Editing a minibinder against a BlaI/MecI/CopY family regulator

The target, a BlaI/MecI/CopY family transcriptional regulator from unclassified Candidatus Bathyarchaeota: MPFSLRVKFGSHEIEISGTREEVMKTIEELPDVVASVSKAFDAVDLKVKTSKPAASTVYPAISSSANCSEAVLKILETDWGKQQPRTLPELVNAMKANALHYPSTTLSGVLVWLVKKGRVKRWKTDKGYVYALTEKEA

The starting binder, 66 residues long: SPYPSYMNIRLYDRGRLIAYIYIYLDEGGRVGVISPYRNVTSPELRRFIREIRDAAVRVFRRLRRQ

Modelled complex:
């Protein structure tokens, strides 16, 4: 019974809680809920979360790393790195939060190499390239 | 842009994160999907995650339509 689904898109974050069947039903109805958001209050156990400005600097902590490649992979493997695709500046800041001060050109080159090796995927957005780990087989 | 260029989904089972699903637009404007965390061996849970993924793609496409 205790499944929970957190969906983030645009400036919205929605949490749906319930059984497998309830979660499936609610996610399929999401477009109708969003289209009627000013008139719809809740379809299921729906929680509206507002971000706190003071919490905007929460970056992951990673274990000691031998090199830039190992460090950035660890960052991307954290919940923070999996929550959304991350830009180069975001990754630079996450590195700095772990006392890792590689030049951004070094990190950029490492990321290009990791993309070439199939460990990281990138795509272009209006904010530049974003990076995420490639899908691993289950 | 008022429409999302990506959708991020986190699925928890009794508080334990079991799946991340990222849905995005590539440079050609086509929908792409990445699931970088699927550490689940149960066939039933894997099927549930696939159902969530498929539903999320449909939802994302619908949210982008006028």
């Amino acid at each position: 019974m205790p499944f929970s689904l957190r969906v983030k898109f645009g400036s919205h974050e929605i949490e749906i809680s319930g059984t497998r069947e309830e979660v499936m039903k609610t996610i399929e109805e999401l477009p109708d809920v969003v289209a009627s958001v000013s008139k719809a209050f809740d379809a299921v156990d729906l929680k509206v979360k507002t971000s706190k400005p003071a919490a905007s600097t929460v970056y992951p902590a990673i274990s000691s790393s031998a090199n830039c490649s190992e460090a950035v992979l660890k960052i991307l493997e954290t919940d923070w790195g999996k929550q959304q695709p991350r830009t180069l500046p975001e990754l630079v800041n996450a590195m700095k939060a772990n006392a890792l001060h590689y030049p951004s050109t070094t990190l950029s080159g490492v990321l290009v190499w990791l993309v070439k090796k199939g460990r990281v995927k990138r795509w272009k957005t209006d904010k530049g390239y974003v990076y995420a780990l490639t899908e691993k087989e289950a | 842009s008022p429409y999302p260029s990506y959708m991020n989904i986190r699925l928890y089972d009794r508080g334990r994160l079991i799946a991340y699903i990222y849905i995005y637009l590539d440079e050609g404007g086509r929908v792409g999907v990445i699931s970088p965390y699927r550490n689940v061996t149960s066939p039933e849970l894997r099927r549930f995650i696939r159902e969530i993924r498929d539903a999320a793609v449909r939802v994302f496409r619908r949210l982008r339509r006028q």

The binder's first strand pairs backbone to backbone with target S4, R6 and K8. Its helix lies against the target helix bearing R20, M24 and E28, while its second and third strands reach a patch around target K82, P85 and W123. All structures and binding outcomes here come from computation, not measurement. Each round edits the working design, meaning the best so far.

Round 1 tries Y6→F, R14→D and Y20→D. Binder Y6 only grazes the target, R14 pairs with the backbone of target P2, and Y20 rests on target K82 and Q83. Versus the working design, the variant is predicted to be the weaker binder. No reliable pose emerges, so contacts cannot explain the drop.

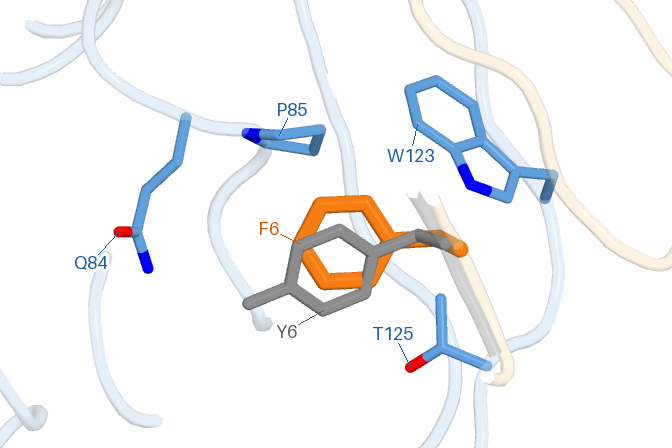
Y6→F near target P85, W123 and T125, with the old side chain gray, the new one orange and target residues blue. Dashes in these pictures mark polar contacts in a single prediction; the text goes by what most predictions agree on, which may be fewer bonds.

Round 2 tries R10→E, Y20→R and Y22→L. Binder R10 forms a salt bridge with target E13 but sits close to the target's positive R6. Binder Y20 lies on target K82 and Q83, and Y22 on target Q84 and P85. Together the edits strengthen the predicted interaction, and all are carried forward. Binder E10 keeps the backbone bond to target R6, the new arginine keeps the tyrosine's neighbours, and binder L22 and Y6 both settle against target P85 and W123. Less repulsion and better nonpolar packing may both contribute.

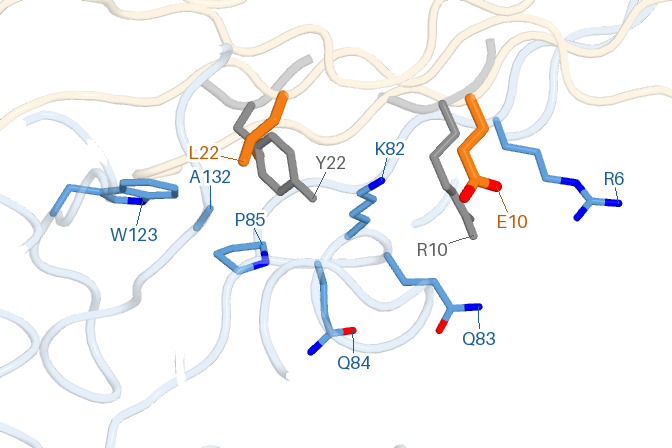
Y22→L and R10→E with target R6, P85 and W123.

Round 3 tries D13→Q, R14→I and S35→R. Binder D13 touches target F3, R14 pairs with target P2, and S35 has no steady partner. In the model, the variant binds about as tightly, so the working design stands. Binder Q13 still touches target F3, I14 keeps the backbone bond, and R35 forms a salt bridge with target E135, with no evident net benefit.

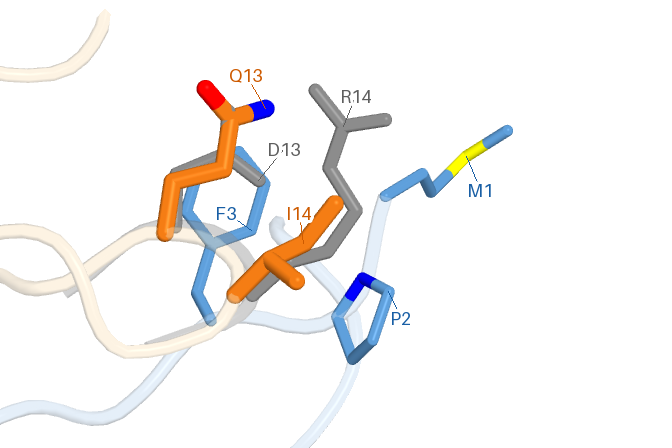
D13→Q and R14→I beside target M1, P2 and F3.

Round 4 tries L22→P, D26→E and L45→F. Binder L22 sits against target P85 and W123, D26 has no lasting contact, and L45 touches target F3. With these edits, the binder is predicted to rank far below the working design. It cannot be placed with confidence. Proline lacks a backbone amide hydrogen and may disrupt the second strand, though its effect is not isolated.

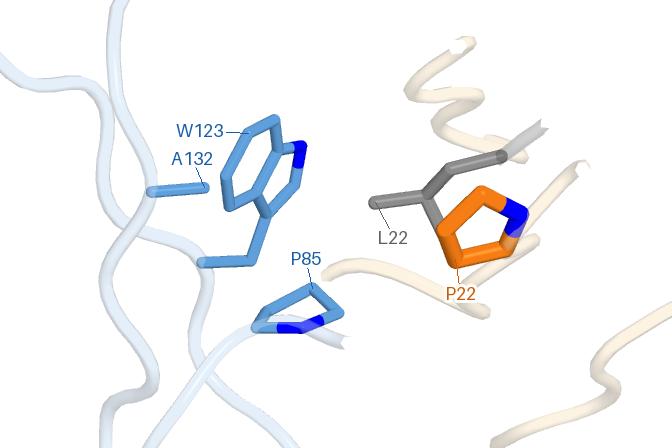
L22→P beside target P85, W123 and A132.

Round 5 tries L11→V, R14→I and Y24→F. Binder L11 touches target F3 and L5, R14 meets target P2, and Y24 lies on target K121 and W123. The variant is modelled as about equal to the working design and is not kept. Binder V11 still reaches target L5, and the other two positions retain their contacts. The tyrosine hydroxyl seems dispensable, and position 14 again appears to work through its backbone.

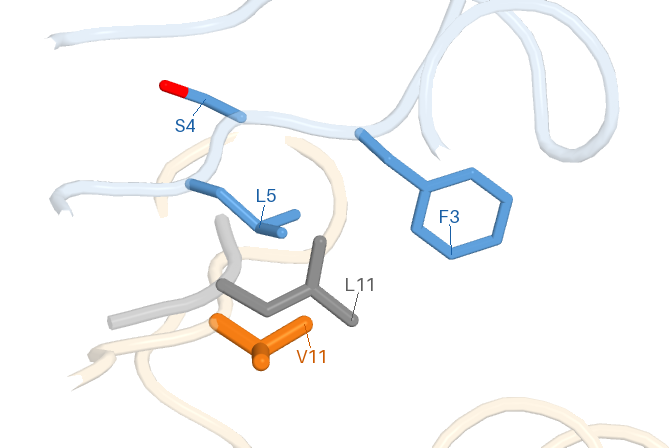
L11→V opposite target F3, S4 and L5.

Round 6 tries F48→E alone. From the binder helix, F48 contacts target F3, R20, V23 and M24. The edit leaves the predicted binding essentially unchanged, and phenylalanine stays. Binder E48 still touches target M24 and forms a salt bridge with target R20, while binder E51 loses its own. Charge pairing, along with new helix contacts to target I27, may offset the missing ring.

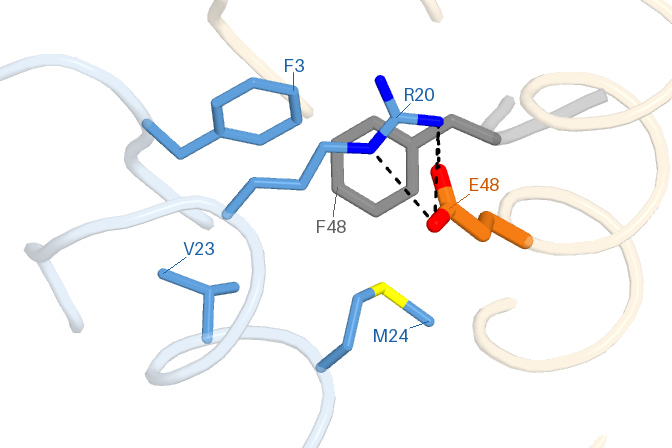
F48→E among target F3, R20, V23 and M24.

Round 7 tries Y12→M, L22→A and E27→W. Binder Y12 hydrogen-bonds to target S4 and R6, L22 covers target P85 and W123, and loop residue E27 makes polar contacts with target R122 and Y129. The edits are expected to leave the binder holding on far less tightly. With no dependable pose, lost packing and lost polar bonds are only candidate explanations.

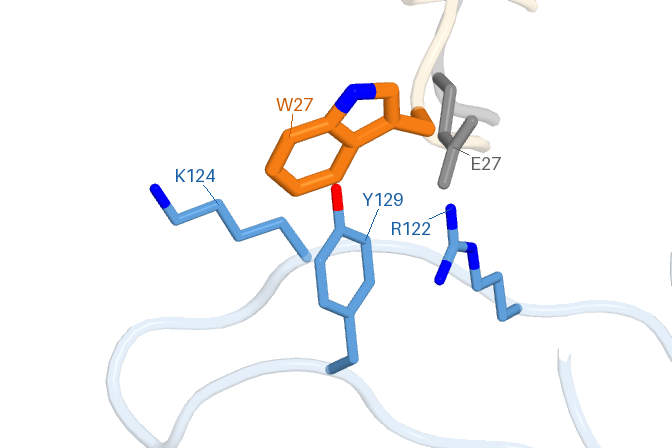
E27→W near target R122, K124 and Y129, with the variant laid onto the earlier design's pose.

Round 8 tries D13→P, R20→E and P36→I. Binder D13 touches target F3, binder R20 lies on target K82 and Q83, and P36 just brushes target E135. With these edits, the binder falls far below the working design in predicted binding. Its placement is uncertain. Proline could distort the end of the pairing strand, or glutamate could be repelled by target D79.

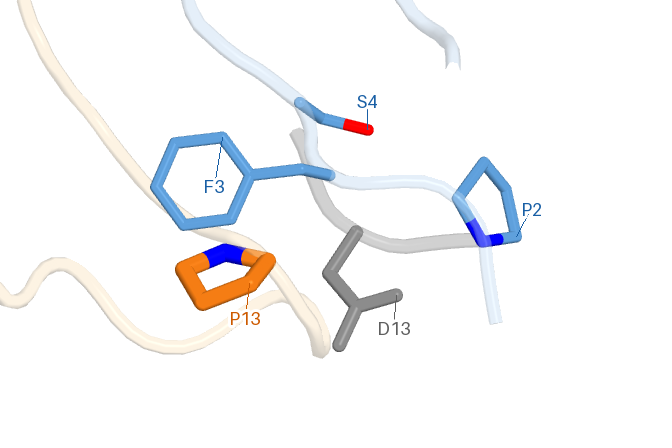
D13→P beside target P2, F3 and S4.

Round 9 tries N8→V alone. Binder N8, in the first strand, pairs with target K8 and also hydrogen-bonds to the backbone of target Q83. Versus the working design, the variant is predicted to be the stronger binder, and V8 is carried forward. The pairing survives, though the bond to target Q83 goes. Salt bridges appear from binder E10 to target K8 and from binder R20 to target D79. Valine's branched side chain favors strand geometry, so it may steady the sheet that presents these charges.

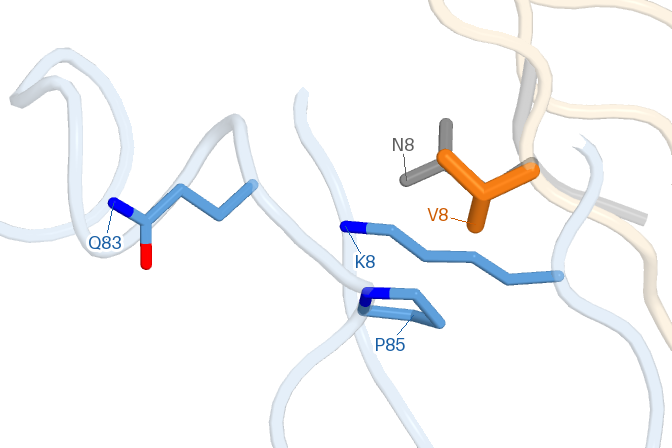
N8→V with target K8, Q83 and P85.

Round 10 tries S5→P, F48→E and I52→V. Binder loop residue S5 hydrogen-bonds to the backbone of target K124, F48 sits between target F3 and the target helix, and I52 touches target L5, M24 and I27. The combination weakens the computed interaction. Binder P5 touches target T125 without that hydrogen bond, E48 again pairs with target R20, and V52 keeps its neighbours. Since F48→E was neutral earlier, suspicion falls on the lost serine bond or on shrinking two neighbouring helix side chains together.

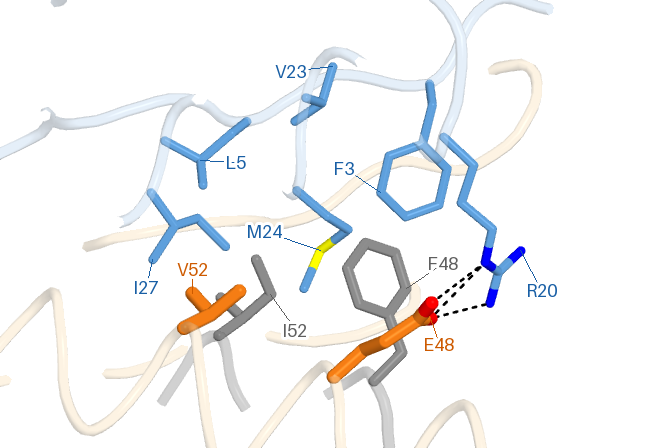
F48→E and I52→V facing target F3, L5, R20, M24 and I27.

Round 11 tries I9→V alone. Binder I9 leans from the first strand onto target L5 and V7. The edit is expected to leave binding about as tight, and it is not kept. Valine reaches the same residues, so isoleucine's extra carbon appears to add little.

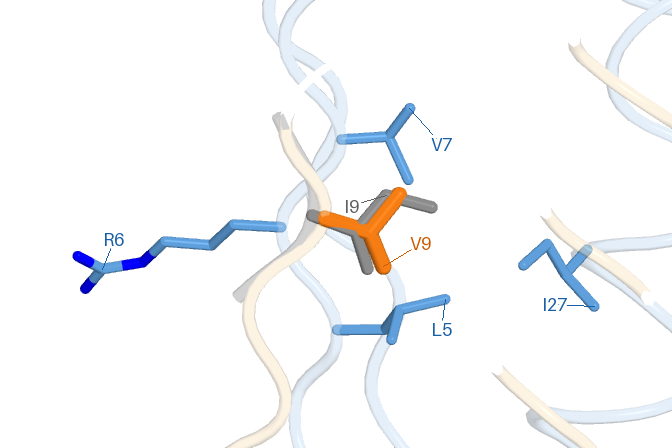
I9→V against target L5, V7 and I27.

Round 12 tries E10→I, I34→F and F48→E. Binder E10 forms a salt bridge with target K8, third-strand I34 touches target K121, and F48 rests on target F3 and the target helix. With these edits, the binder ranks far below the working design in the prediction. Binder F34 adds contacts with target L133 and T134, and E48 pairs with target R20, but the salt bridges to target K8 and D79 disappear. Those losses may outweigh the added packing.

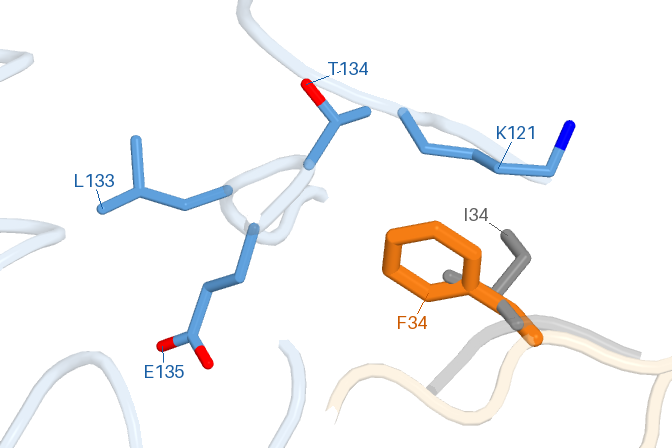
I34→F near target K121, L133 and T134, with the old binder laid onto the new pose.

Round 13 tries V8→P, D26→E and I52→V. Binder V8 pairs with target K8, D26 skims target W123, and I52 contacts target L5, M24 and I27. Versus the working design, this is the weaker binder in the model. Binder P8 retains a backbone bond, E26 hardly reaches the target, and V52 touches only target I27. Binder E10 loses its salt bridge, and Y12 its hydrogen bond to target R6, which would fit proline unsettling the first strand.

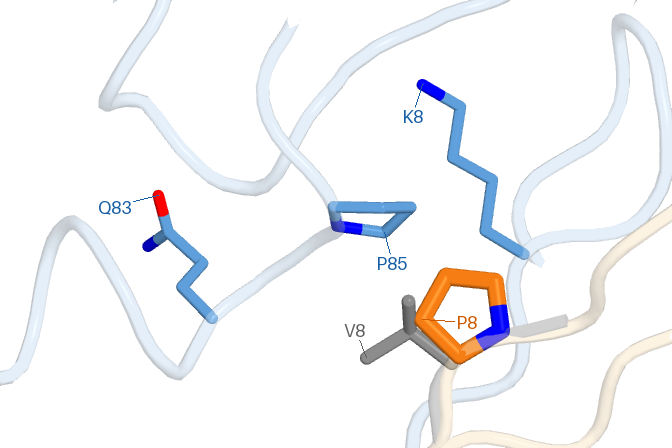
V8→P with target K8, Q83 and P85.

Round 14 tries P36→D, R46→L and I52→V. Binder P36, in the third strand, touches target K82. In the binder helix, R46 has no steady partner and I52 meets target L5, M24 and I27. These edits strengthen the predicted interaction and join the working design. Binder D36 forms a salt bridge with target K82, and binder R38 gains one with target D79. Binder L46 makes no steady contact and V52 keeps only target I27, so the new charge pairs are the likeliest explanation, although P36→D is not tested alone.

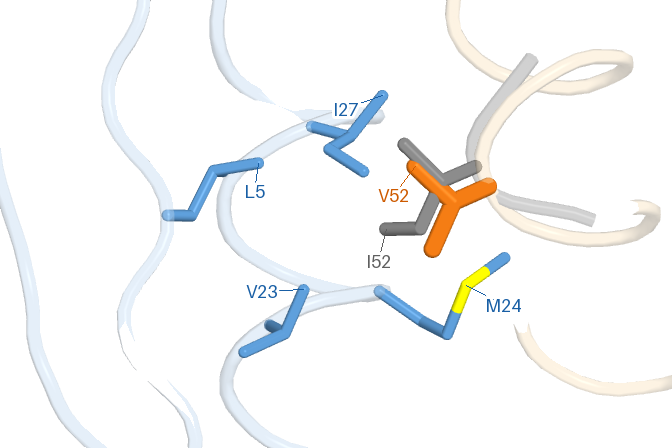
I52→V near target L5, V23, M24 and I27.

Round 15 tries S5→P, I9→V and F48→E. Binder S5 now hydrogen-bonds to target W123 and K124, I9 touches target V7, and F48 holds its place by target F3 and M24. The edits are predicted to leave the binder attached less tightly. Binder P5 trades those bonds for contact with target T125, V9 touches target L5 and V7, and E48 pairs with target R20. The latter two edits were each neutral in earlier designs, which points to proline without ruling out a combined effect.

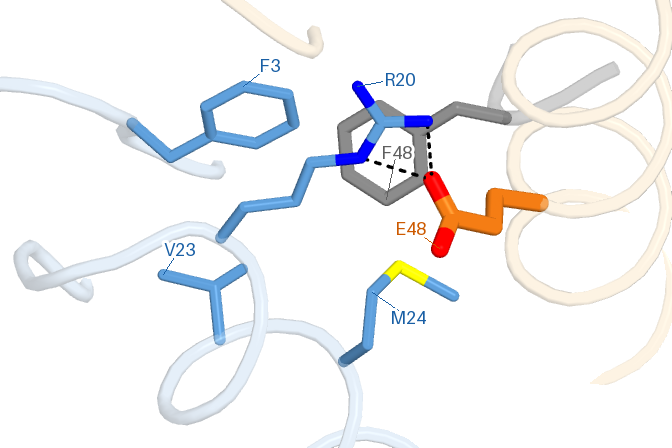
F48→E beside target F3, R20, V23 and M24.

Round 16 tries E10→Q, E27→Q and R62→K. Binder E10 forms salt bridges with target R6 and K8, E27 hydrogen-bonds to target Y129, and helix residue R62 has no stable contact. With these edits, the binder is computed to rank below the working design. Binder Q27 keeps its hydrogen bond and K62 touches target P31, but Q10 retains only backbone pairing. Losing the negative charge beside two basic target residues is a plausible cause.

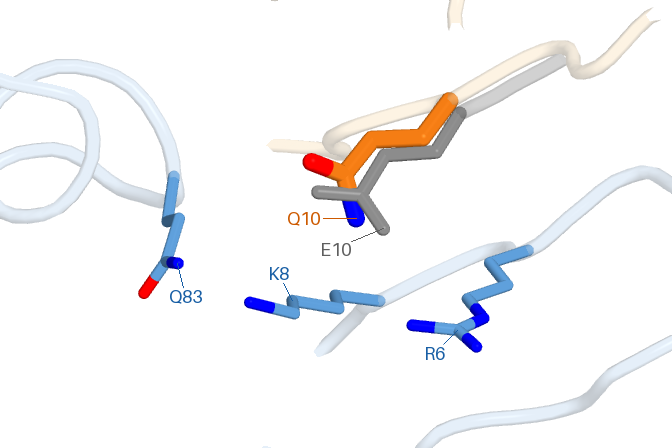
E10→Q with target R6, K8 and Q83.

The best design is the one from round 14, predicted to bind far better than the start. It carries N8→V, R10→E, Y20→R, Y22→L, P36→D, R46→L and I52→V.

Its sequence: SPYPSYMVIELYDRGRLIARILIYLDEGGRVGVISDYRNVTSPELLRFIREVRDAAVRVFRRLRRQ

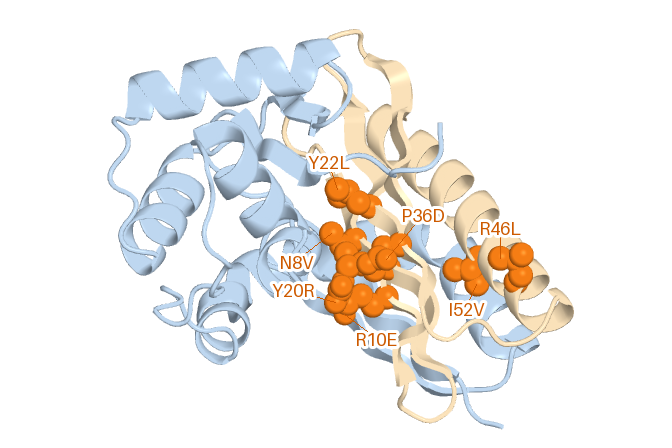
The final complex, with the target pale blue, the binder pale orange and side chains that differ from the start as orange spheres.

The predictions favor a binder whose residues 8 to 14 pair along the backbone of target P2 to K8, with valine at binder position 8 and an acid at 10 facing target R6 and K8. They also favor complementary charges on the neighbouring patch, with binder arginines at 20 and 38 toward target D79 and aspartate at 36 toward target K82. Binder Y6 and L22 supply nonpolar cover for target P85 and W123, and binder S5 adds hydrogen bonds. Apart from V8, these preferences are inferred from grouped edits and modelled contacts.

The binder helix offers nonpolar side chains at 45, 48, 52, 59 and 63, flanked by salt bridges from 51 and 58. There is some latitude, since glutamate at 48, valine at 9 or 11, isoleucine at 14 and phenylalanine at 24 all appear in variants with little predicted change. The changes to avoid, each seen only alongside other edits, are new prolines in the binder's first two strands or at position 5, an acid at 20, and loss of the negative charge at 10.